Nanobody variants against an Acholeplasma Smr domain-containing protein

The surface this nanobody covers lies near the N-terminus of its target, an Smr domain-containing protein from Acholeplasma. It takes in a strand, the loop that follows and one face of a helix, and it mixes hydrophobic and charged side chains.

Target sequence, possibly one domain of the protein: MIRVIDVHDMDLFESTKLIRSLIEEKSKGILVIIHGYGSTSNQFKKLTEIRNIGRSRVKKGQLVISISGPELNDPLHRIKFTSDELSKLNSYIVNSGVTIMKK

Starting nanobody: QVQLVESGGGVVQPGRSLRLSCAASGFIGNIIRMGWYRQAPGKQRELVASIVPKVDFTNYADSVKGRFTISRDNSKNTMYLQMNSLKPEDTAVYYCATKQLKEREAKSYWGQGTQVTVSS

Computed backbone of the complex, before any changes:
């Protein structure tokens, strides 16, 4: 299951609290976080923190992978997803303001 | 799928209080954020207060912190904004909004707005 969560108009703490809670759910699936590409200082802090959360939760074993939209082009990242998932995620490859997290 | 109806706006004197209500109907199961926004004449729409229900986190604009309180009644699918110590600067159209989690894309839903006028 793929869930799309748009946090670009939410503040940093609001966004990170929500994202951490979604990662901590026992259900499996993919979270697509739309946060913006950092054109403002506030969006840059949000992008940075969401990417840090993703990396930390991969290290903790709570996520299989956490990547930006464009990073889905890397064959080593694509092998982490099924063909059905990739068909639904390919449109995000052009979007640097997105983080894809697989639980 | 969500329909939002605001109520409770009006004209009041400075220092008085108003309570806005936002009744949600339709399919409400995937709401990830609820909030109040306002737009004064000639200004951009701004966030006033919000709730992230899953983690019960509330957030307030600095200009209203300590005076306004956002709350909700899950049994009635209603969100409230208690506005105390109103100032002329609070004059605006107030909108409630929700953000809903979807499988393919997030959706935002907006109410029609309710006018709040604080006149001396």
């Amino acid at each position: 299951m793929i869930r799309v969560i748009d946090v670009h108009d939410m503040d940093l703490f609001e966004s990170t609290k929500l994202i951490r809670s979604l990662i901590e759910e026992k259900s499996k699936g993919i979270l697509v976080i739309i946060h913006g590409y950092g054109s403002t200082s506030n969006q840059f802090k949000k992008l940075t923190e969401i990417r840090n959360i993703g990396r930390s939760r991969v290290k903790k074993g709570q996520l299989v992978i956490s990547i930006s939209g464009p990073e889905l082009n890397d064959p080593l990242h694509r092998i982490k997803f099924t063909s059905d998932e990739l068909s639904k995620l390919n449109s995000y490859i052009v979007n640097s303001g997105v983080t894809i997290m697989k639980k | 799928q969500v329909q939002l109806v605001e109520s409770g706006g009006g004209v009041v004197q400075p220092g008085r209080s108003l309570r806005l209500s936002c009744a949600a109907s339709g399919f409400i199961g995937n709401i990830i954020r609820m909030g109040w926004y306002r737009q004064a004449p000639g200004k951009q729409r701004e966030l006033v207060a919000s709730i992230v229900p899953k983690v019960d986190f509330t957030n307030y604009a600095d200009s209203v912190k300590g005076r306004f309180t956002i709350s909700r009644d899950n049994s009635k699918n209603t969100m409230y904004l208690q506005m105390n110590s109103l100032k002329p600067e609070d004059t605006a159209v107030y909108y409630c909004a929700t953000k809903q989690l979807k499988e393919r894309e997030a959706k935002s839903y907006w109410g029609q707005g309710t006018q709040v006028t604080v006149s001396s």

All structures and binding outcomes here are computed estimates, and none has been measured. Residues are numbered sequentially along each chain, not by an antibody scheme. Each variant makes one swap in the parent sequence, the best nanobody so far.

1. What does Glu103Asp do in CDR3? The starting nanobody cannot be placed reliably on the target, so the contacts of its Glu103 are unknown. Result: Predicted binding is reduced, and Glu103 stays. Aspartate keeps the charge on a shorter side chain, but this variant's placement is also uncertain, so no contact explains the drop.

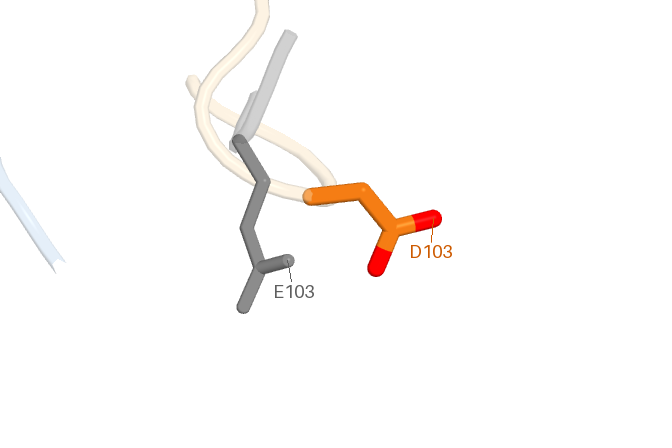
Glu103Asp, with the old binder laid onto the new pose, the old side chain gray and the new one orange; target residues, elsewhere blue, are too distant to be drawn. In every panel, a dashed line is a polar contact in that particular model; some don't hold up in repeat predictions, and the text doesn't count them.

2. How does Leu101Trp, also in CDR3, fare? Leu101 likewise has no contacts that can be assigned. Result: Predicted binding is greatly improved, and Trp101 joins the parent sequence. The nanobody now has a well-defined pose, with the tryptophan against Arg3 and Ile5 of the target strand. Its broad ring probably covers these side chains better than leucine can.

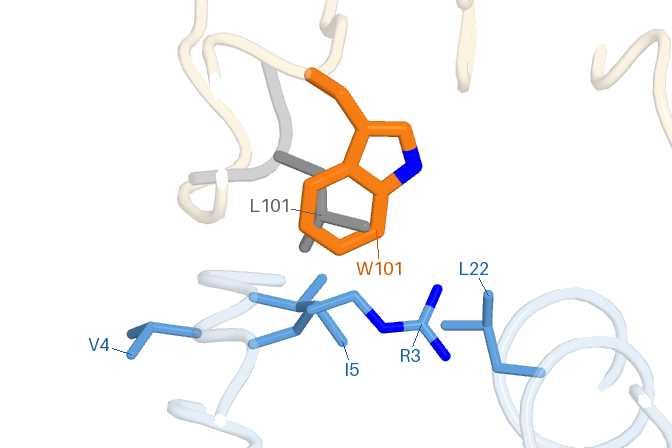
Leu101Trp with target Arg3, Val4, Ile5 and Leu22.

3. What follows from Lys54Glu in CDR2? Lys54 rests against target Ser21 and Glu25 and forms a salt bridge with the latter. Result: The swap is predicted to diminish binding sharply and is dropped. No reliable pose remains, plausibly because an attraction to target Glu25 has become a repulsion.

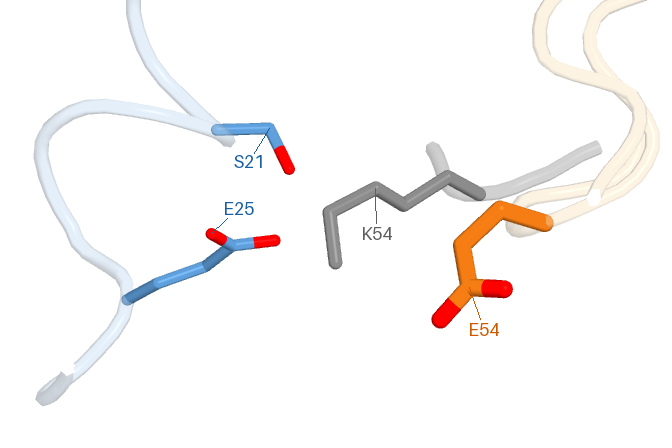
Lys54Glu laid onto the parent's pose, with target Ser21 and Glu25.

4. What is the effect of Arg104Met in CDR3? Arg104 lies against target Met1 and Arg3 and shares a backbone hydrogen bond with target Val4. Result: Predicted binding is much improved, and Met104 is carried forward. Its backbone bonds to that of target Ile2, and it contacts both Ile2 and Lys88 of the target. Elsewhere, binder Val52 and Lys54 gain contact with target Leu18, while framework contacts with the target loop are lost. Removing a positive charge beside target Arg3 may let CDR3 settle more favorably.

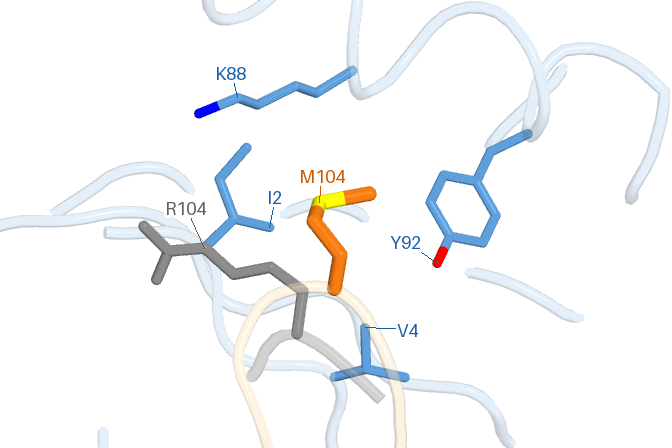
Arg104Met with target Ile2, Val4, Lys88 and Tyr92.

5. What happens with Trp101Met? The tryptophan now covers target Met1, Arg3 and Ile5. Result: Predicted binding is reduced, so Trp101 remains. Methionine keeps target Arg3 and Ile5 but trades Met1 for Leu22, and binder Arg33 and Glu103 lose hydrogen bonds to the target backbone. A flexible chain seems a poorer match for this patch than a flat ring.

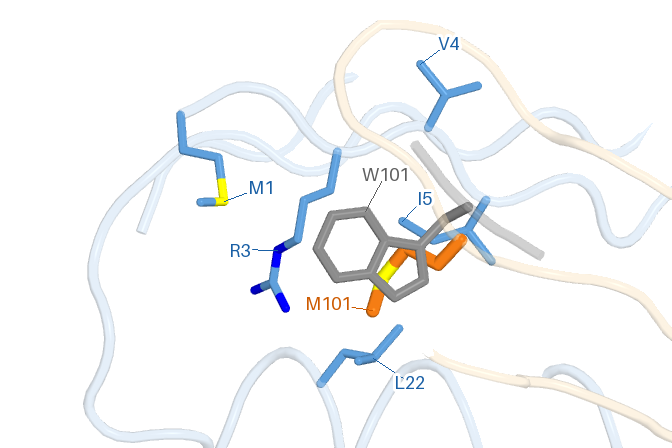
Trp101Met with target Met1, Arg3, Ile5 and Leu22.

6. How does Arg33Met in CDR1 compare? Arg33 forms salt bridges with target Asp9 and Glu14, hydrogen-bonds to the Asp9 backbone and leans on target Met10. Result: Predicted binding is greatly reduced, and Arg33 stays. Methionine retains only the Met10 contact, and the nanobody shifts. Hydrophobic contact alone apparently cannot replace a positive charge at this acidic site.

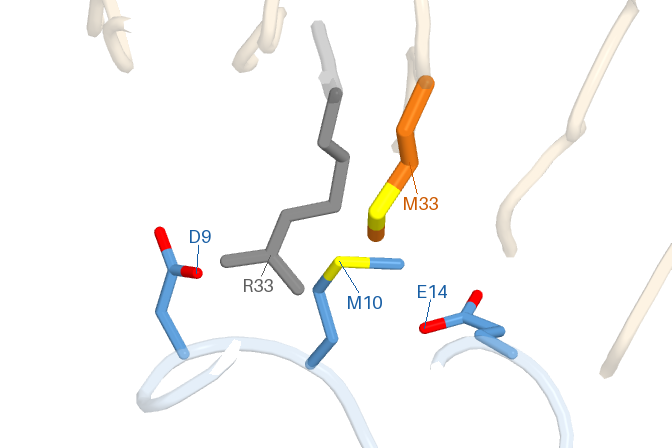
Arg33Met with target Asp9, Met10 and Glu14.

7. What does Met104Val do? Met104 touches target Ile2 and Lys88, with a backbone hydrogen bond to Ile2. Result: Predicted binding is essentially unchanged, and the parent sequence keeps Met104. Valine only grazes target Val4 and Tyr92, but binder Lys102 gains a backbone bond to target Val4, and binder Glu103 exchanges its bond to target Ile2 for a salt bridge with Lys88. These changes may offset one another, and the tie suggests that losing arginine matters more here than gaining methionine.

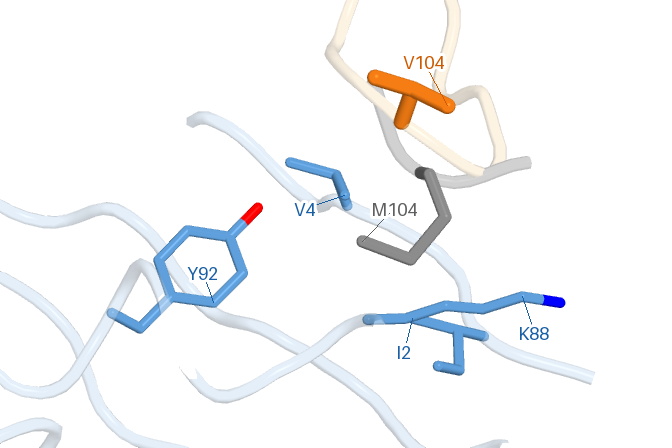
Met104Val with target Ile2, Val4, Lys88 and Tyr92.

8. What comes of Glu103Trp? Glu103 hydrogen-bonds to the backbone of target Ile2. Result: This swap is predicted to diminish binding strongly and is set aside. Tryptophan loses the bond and merely brushes target Ile2 and Lys88. Given that aspartate also does worse in the starting nanobody, both the carboxylate and the reach of glutamate may matter.

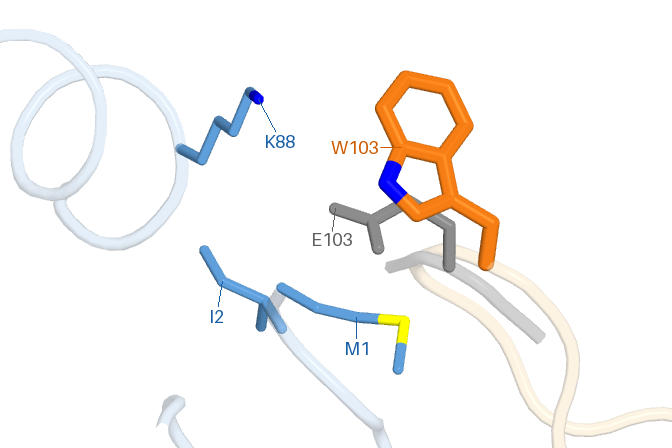
Glu103Trp with target Met1, Ile2 and Lys88.

9. How does Ala106Tyr in CDR3 fare? Ala106 makes only light contact with target Val4 and Asp6. Result: Predicted binding is much reduced, so Ala106 remains. Tyrosine lies against target Asp6 and hydrogen-bonds to its backbone, but binder Lys99 loses its own packing there. The bulky ring probably disturbs its neighbors at a cost that the new bond cannot repay.

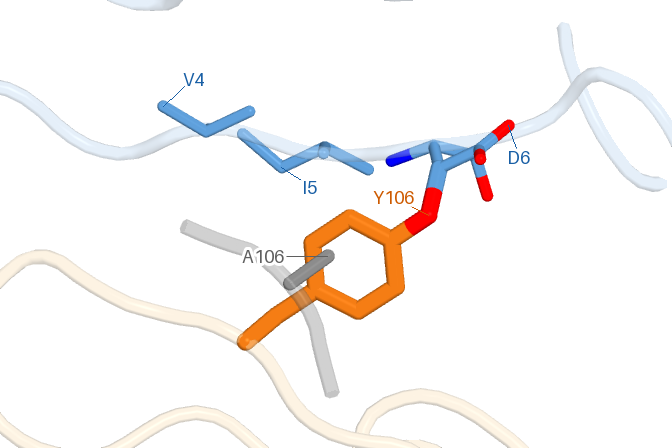
Ala106Tyr with target Val4, Ile5 and Asp6.

10. What is the effect of Arg33Tyr? Arg33 pairs with target Asp9 and Glu14 and touches target Met10. Result: Predicted binding is sharply reduced, and Arg33 is retained. Tyrosine contacts target Met10 and Glu14, but the salt bridges disappear and the pose moves. As with methionine, the missing charge is the likely cause.

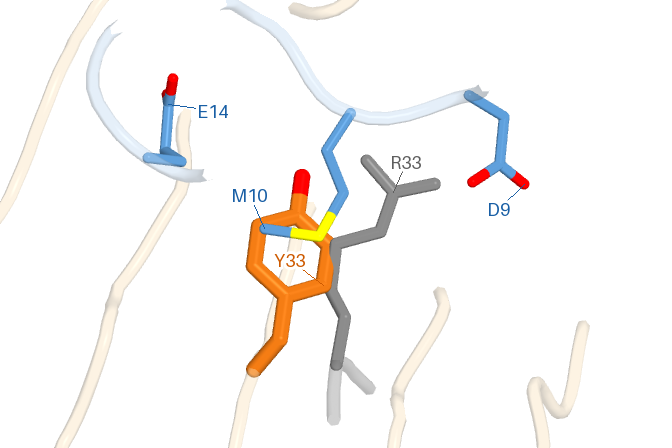
Arg33Tyr with target Asp9, Met10 and Glu14.

11. What happens with Lys102Gly in CDR3? Lys102 only skims target Ile2, Arg3 and Val4. Result: The swap is predicted to boost binding, and Gly102 enters the parent sequence. Its backbone hydrogen-bonds to that of target Val4. Binder Ile32 moves from target Ile5 and Met10 to Leu18, and binder Lys54 and Lys99 reach target Leu22 and Met10, respectively, while binder Arg33 loses its bond to the target Asp9 backbone. Glycine's small size and flexibility may let the loop fit the strand more closely.

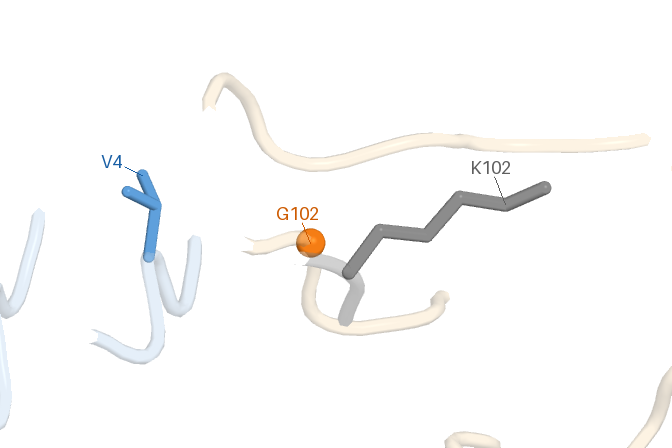
Lys102Gly with target Val4.

12. What does Lys54Phe do? Lys54 now lies along target Leu18, Ser21, Leu22 and Glu25, keeping its salt bridge. Result: Predicted binding is greatly reduced, and Lys54 stays. The variant cannot be positioned with confidence. A ring might suit the target leucines, but it cannot pair with Glu25, which probably accounts for the loss.

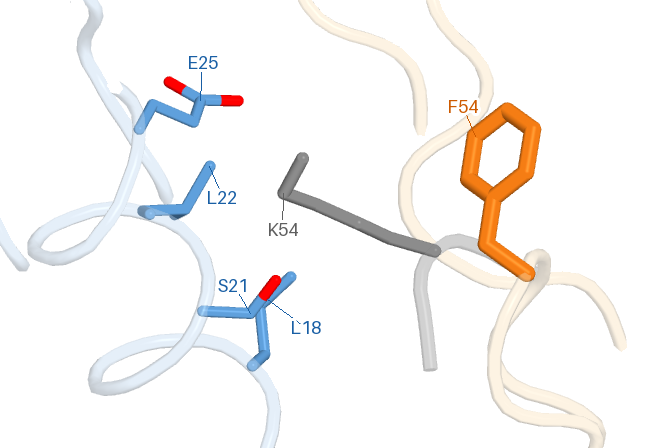
Lys54Phe laid onto the parent's pose, with target Leu18, Ser21, Leu22 and Glu25.

13. How does Ser108Arg in CDR3 compare? Ser108 has no consistent contact with the target. Result: Predicted binding is about unchanged, and Ser108 is kept. Arginine forms a salt bridge with target Asp9. It may add little because binder Lys99 already pairs with that residue.

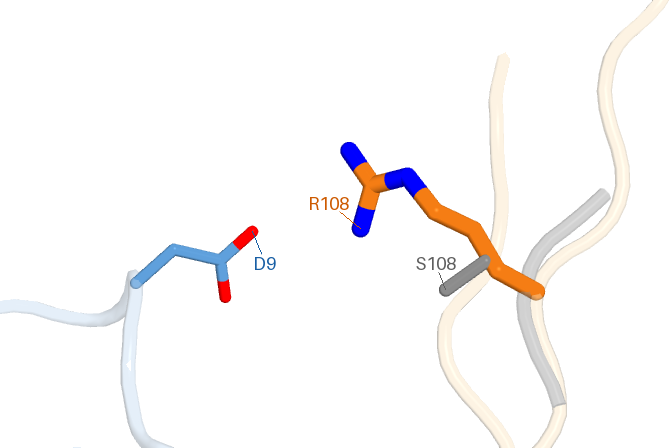
Ser108Arg with target Asp9.

14. What follows from Lys54Asn? Lys54 runs along the target helix to its partner, Glu25. Result: Asparagine is predicted to diminish binding severely and is not adopted. No dependable pose emerges. A short, neutral side chain presumably lacks the reach and charge needed, and loss of the positive charge is common to the glutamate, phenylalanine and asparagine variants.

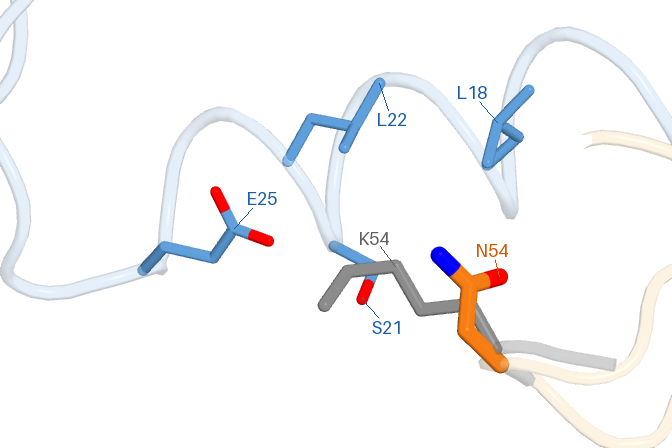
Lys54Asn laid onto the parent's pose, with target Leu18, Ser21, Leu22 and Glu25.

15. What comes of Ala106Glu? In the current parent sequence, Ala106 sits against target Val4 and Asp6. Result: Predicted binding is strongly reduced, so Ala106 stays. Glutamate hydrogen-bonds to the backbone of target Asp6 but brings a negative charge close to that acidic side chain, and binder Gly102 loses its bond to target Val4. Repulsion and crowding probably both contribute.

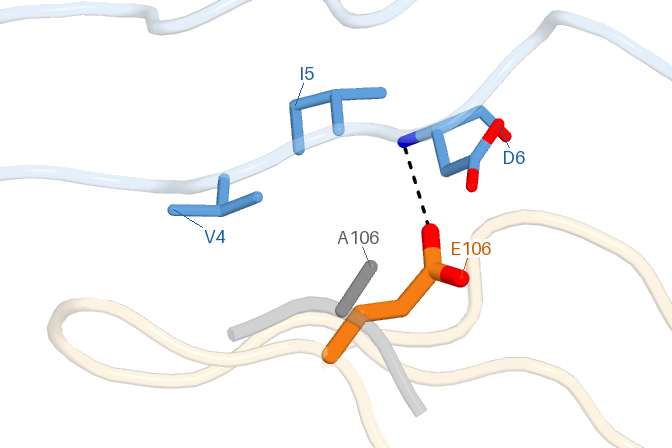
Ala106Glu with target Val4, Ile5 and Asp6.

16. How does Ala106His fare? It replaces the same small residue beside target Val4 and Asp6. Result: Predicted binding is reduced, and alanine is again retained. Histidine touches and hydrogen-bonds to target Asp6 but gives up the packing against Val4, while binder Lys54 and Lys99 lose target Leu22 and Met10, respectively. Like tyrosine and glutamate, it seems too large for this position despite its added bond.

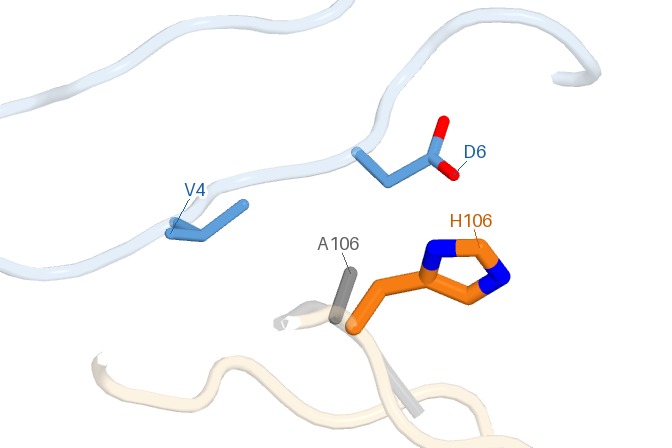
Ala106His with target Val4 and Asp6.

17. What is the effect of Trp101Gln? Trp101 spans target Met1, Arg3 and Ile5. Result: The swap is predicted to diminish binding greatly, and Trp101 stays. Glutamine hydrogen-bonds to target Arg3 and still contacts Arg3 and Ile5, but no longer Met1. Binder Lys99 also loses its bond to the target Asp6 backbone. A polar contact appears to be a poor substitute for broad nonpolar surface, which would also explain why methionine costs less.

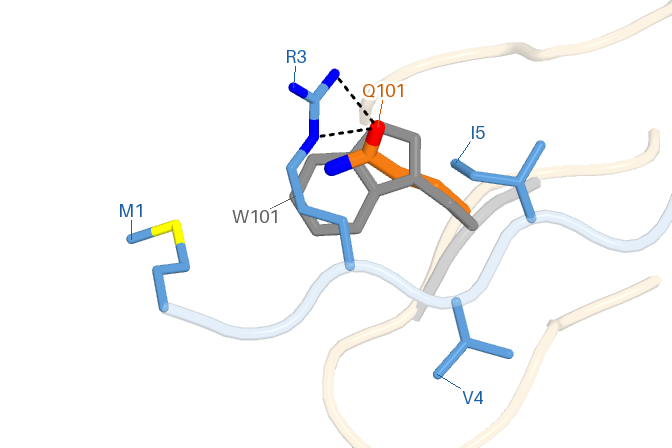
Trp101Gln with target Met1, Arg3, Val4 and Ile5.

18. What happens with Gly102Asp? Gly102 is hydrogen-bonded, backbone to backbone, with target Val4. Result: Predicted binding is reduced, and Gly102 remains. Aspartate keeps the bond, but binder Ile32, Lys54 and Lys99 lose the contacts they gained with glycine, while others form elsewhere. Adding a side chain may seat the nanobody less favorably.

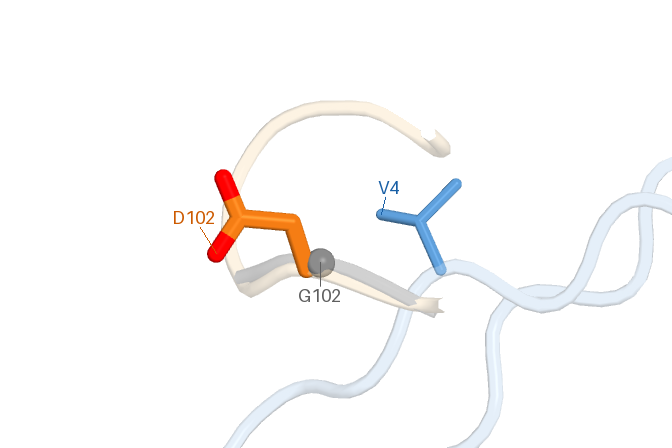
Gly102Asp with target Val4.

19. What does Gly102Met do? Glycine meets the target through its backbone bond to Val4. Result: Methionine is predicted to diminish binding, so Gly102 stays. The bond persists, and the contacts do not explain the drop. A preference for glycine's backbone freedom would fit the lysine, aspartate and methionine results alike.

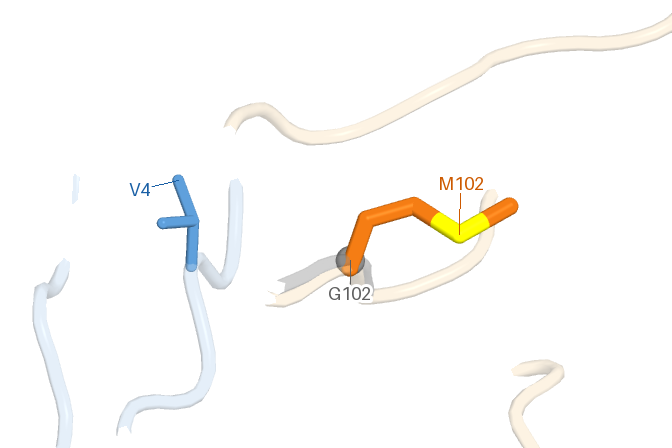
Gly102Met with target Val4.

The best-ranked design is variant 11, which carries Leu101Trp/Lys102Gly/Arg104Met. Its predicted binding is greatly improved over the start, and its interface is modelled with confidence.

Final nanobody: QVQLVESGGGVVQPGRSLRLSCAASGFIGNIIRMGWYRQAPGKQRELVASIVPKVDFTNYADSVKGRFTISRDNSKNTMYLQMNSLKPEDTAVYYCATKQWGEMEAKSYWGQGTQVTVSS

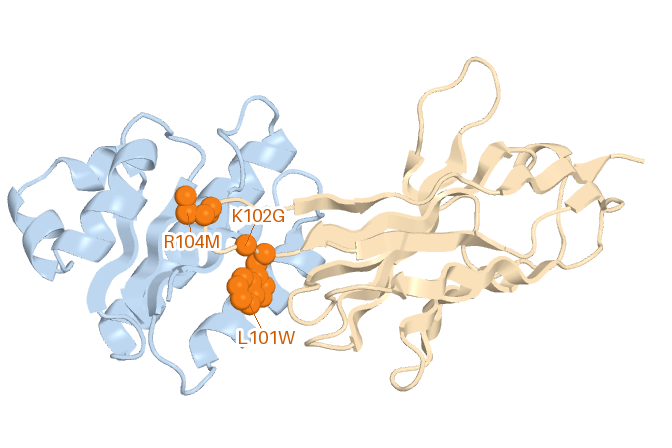
The final complex, with the target pale blue, the binder pale orange and the side chains that differ from the start as orange spheres.

What does this target want from a binder? Along the target strand, the predictions favor a broad aromatic side chain at binder position 101, covering target Met1, Arg3 and Ile5, followed by glycine at 102 and glutamate at 103. Binder position 104 does better uncharged, with methionine and valine about equal, and 106 does best as a small alanine.

On and just past the target helix, they favor long, positive side chains: binder Arg33 for target Glu14, and binder Lys54 for target Glu25. Binder Ile32, Ser50, Val52, Val55, Phe57, Asn59 and Lys99 complete the modelled interface, though no variant tests them.

The predictions argue against removing the charge at binder position 33 or 54, shrinking 101, adding a side chain at 102, or placing bulk or negative charge at 106 beside target Asp6. An extra hydrogen bond or salt bridge is not enough by itself to improve predicted binding, particularly when it disturbs the contacts around it.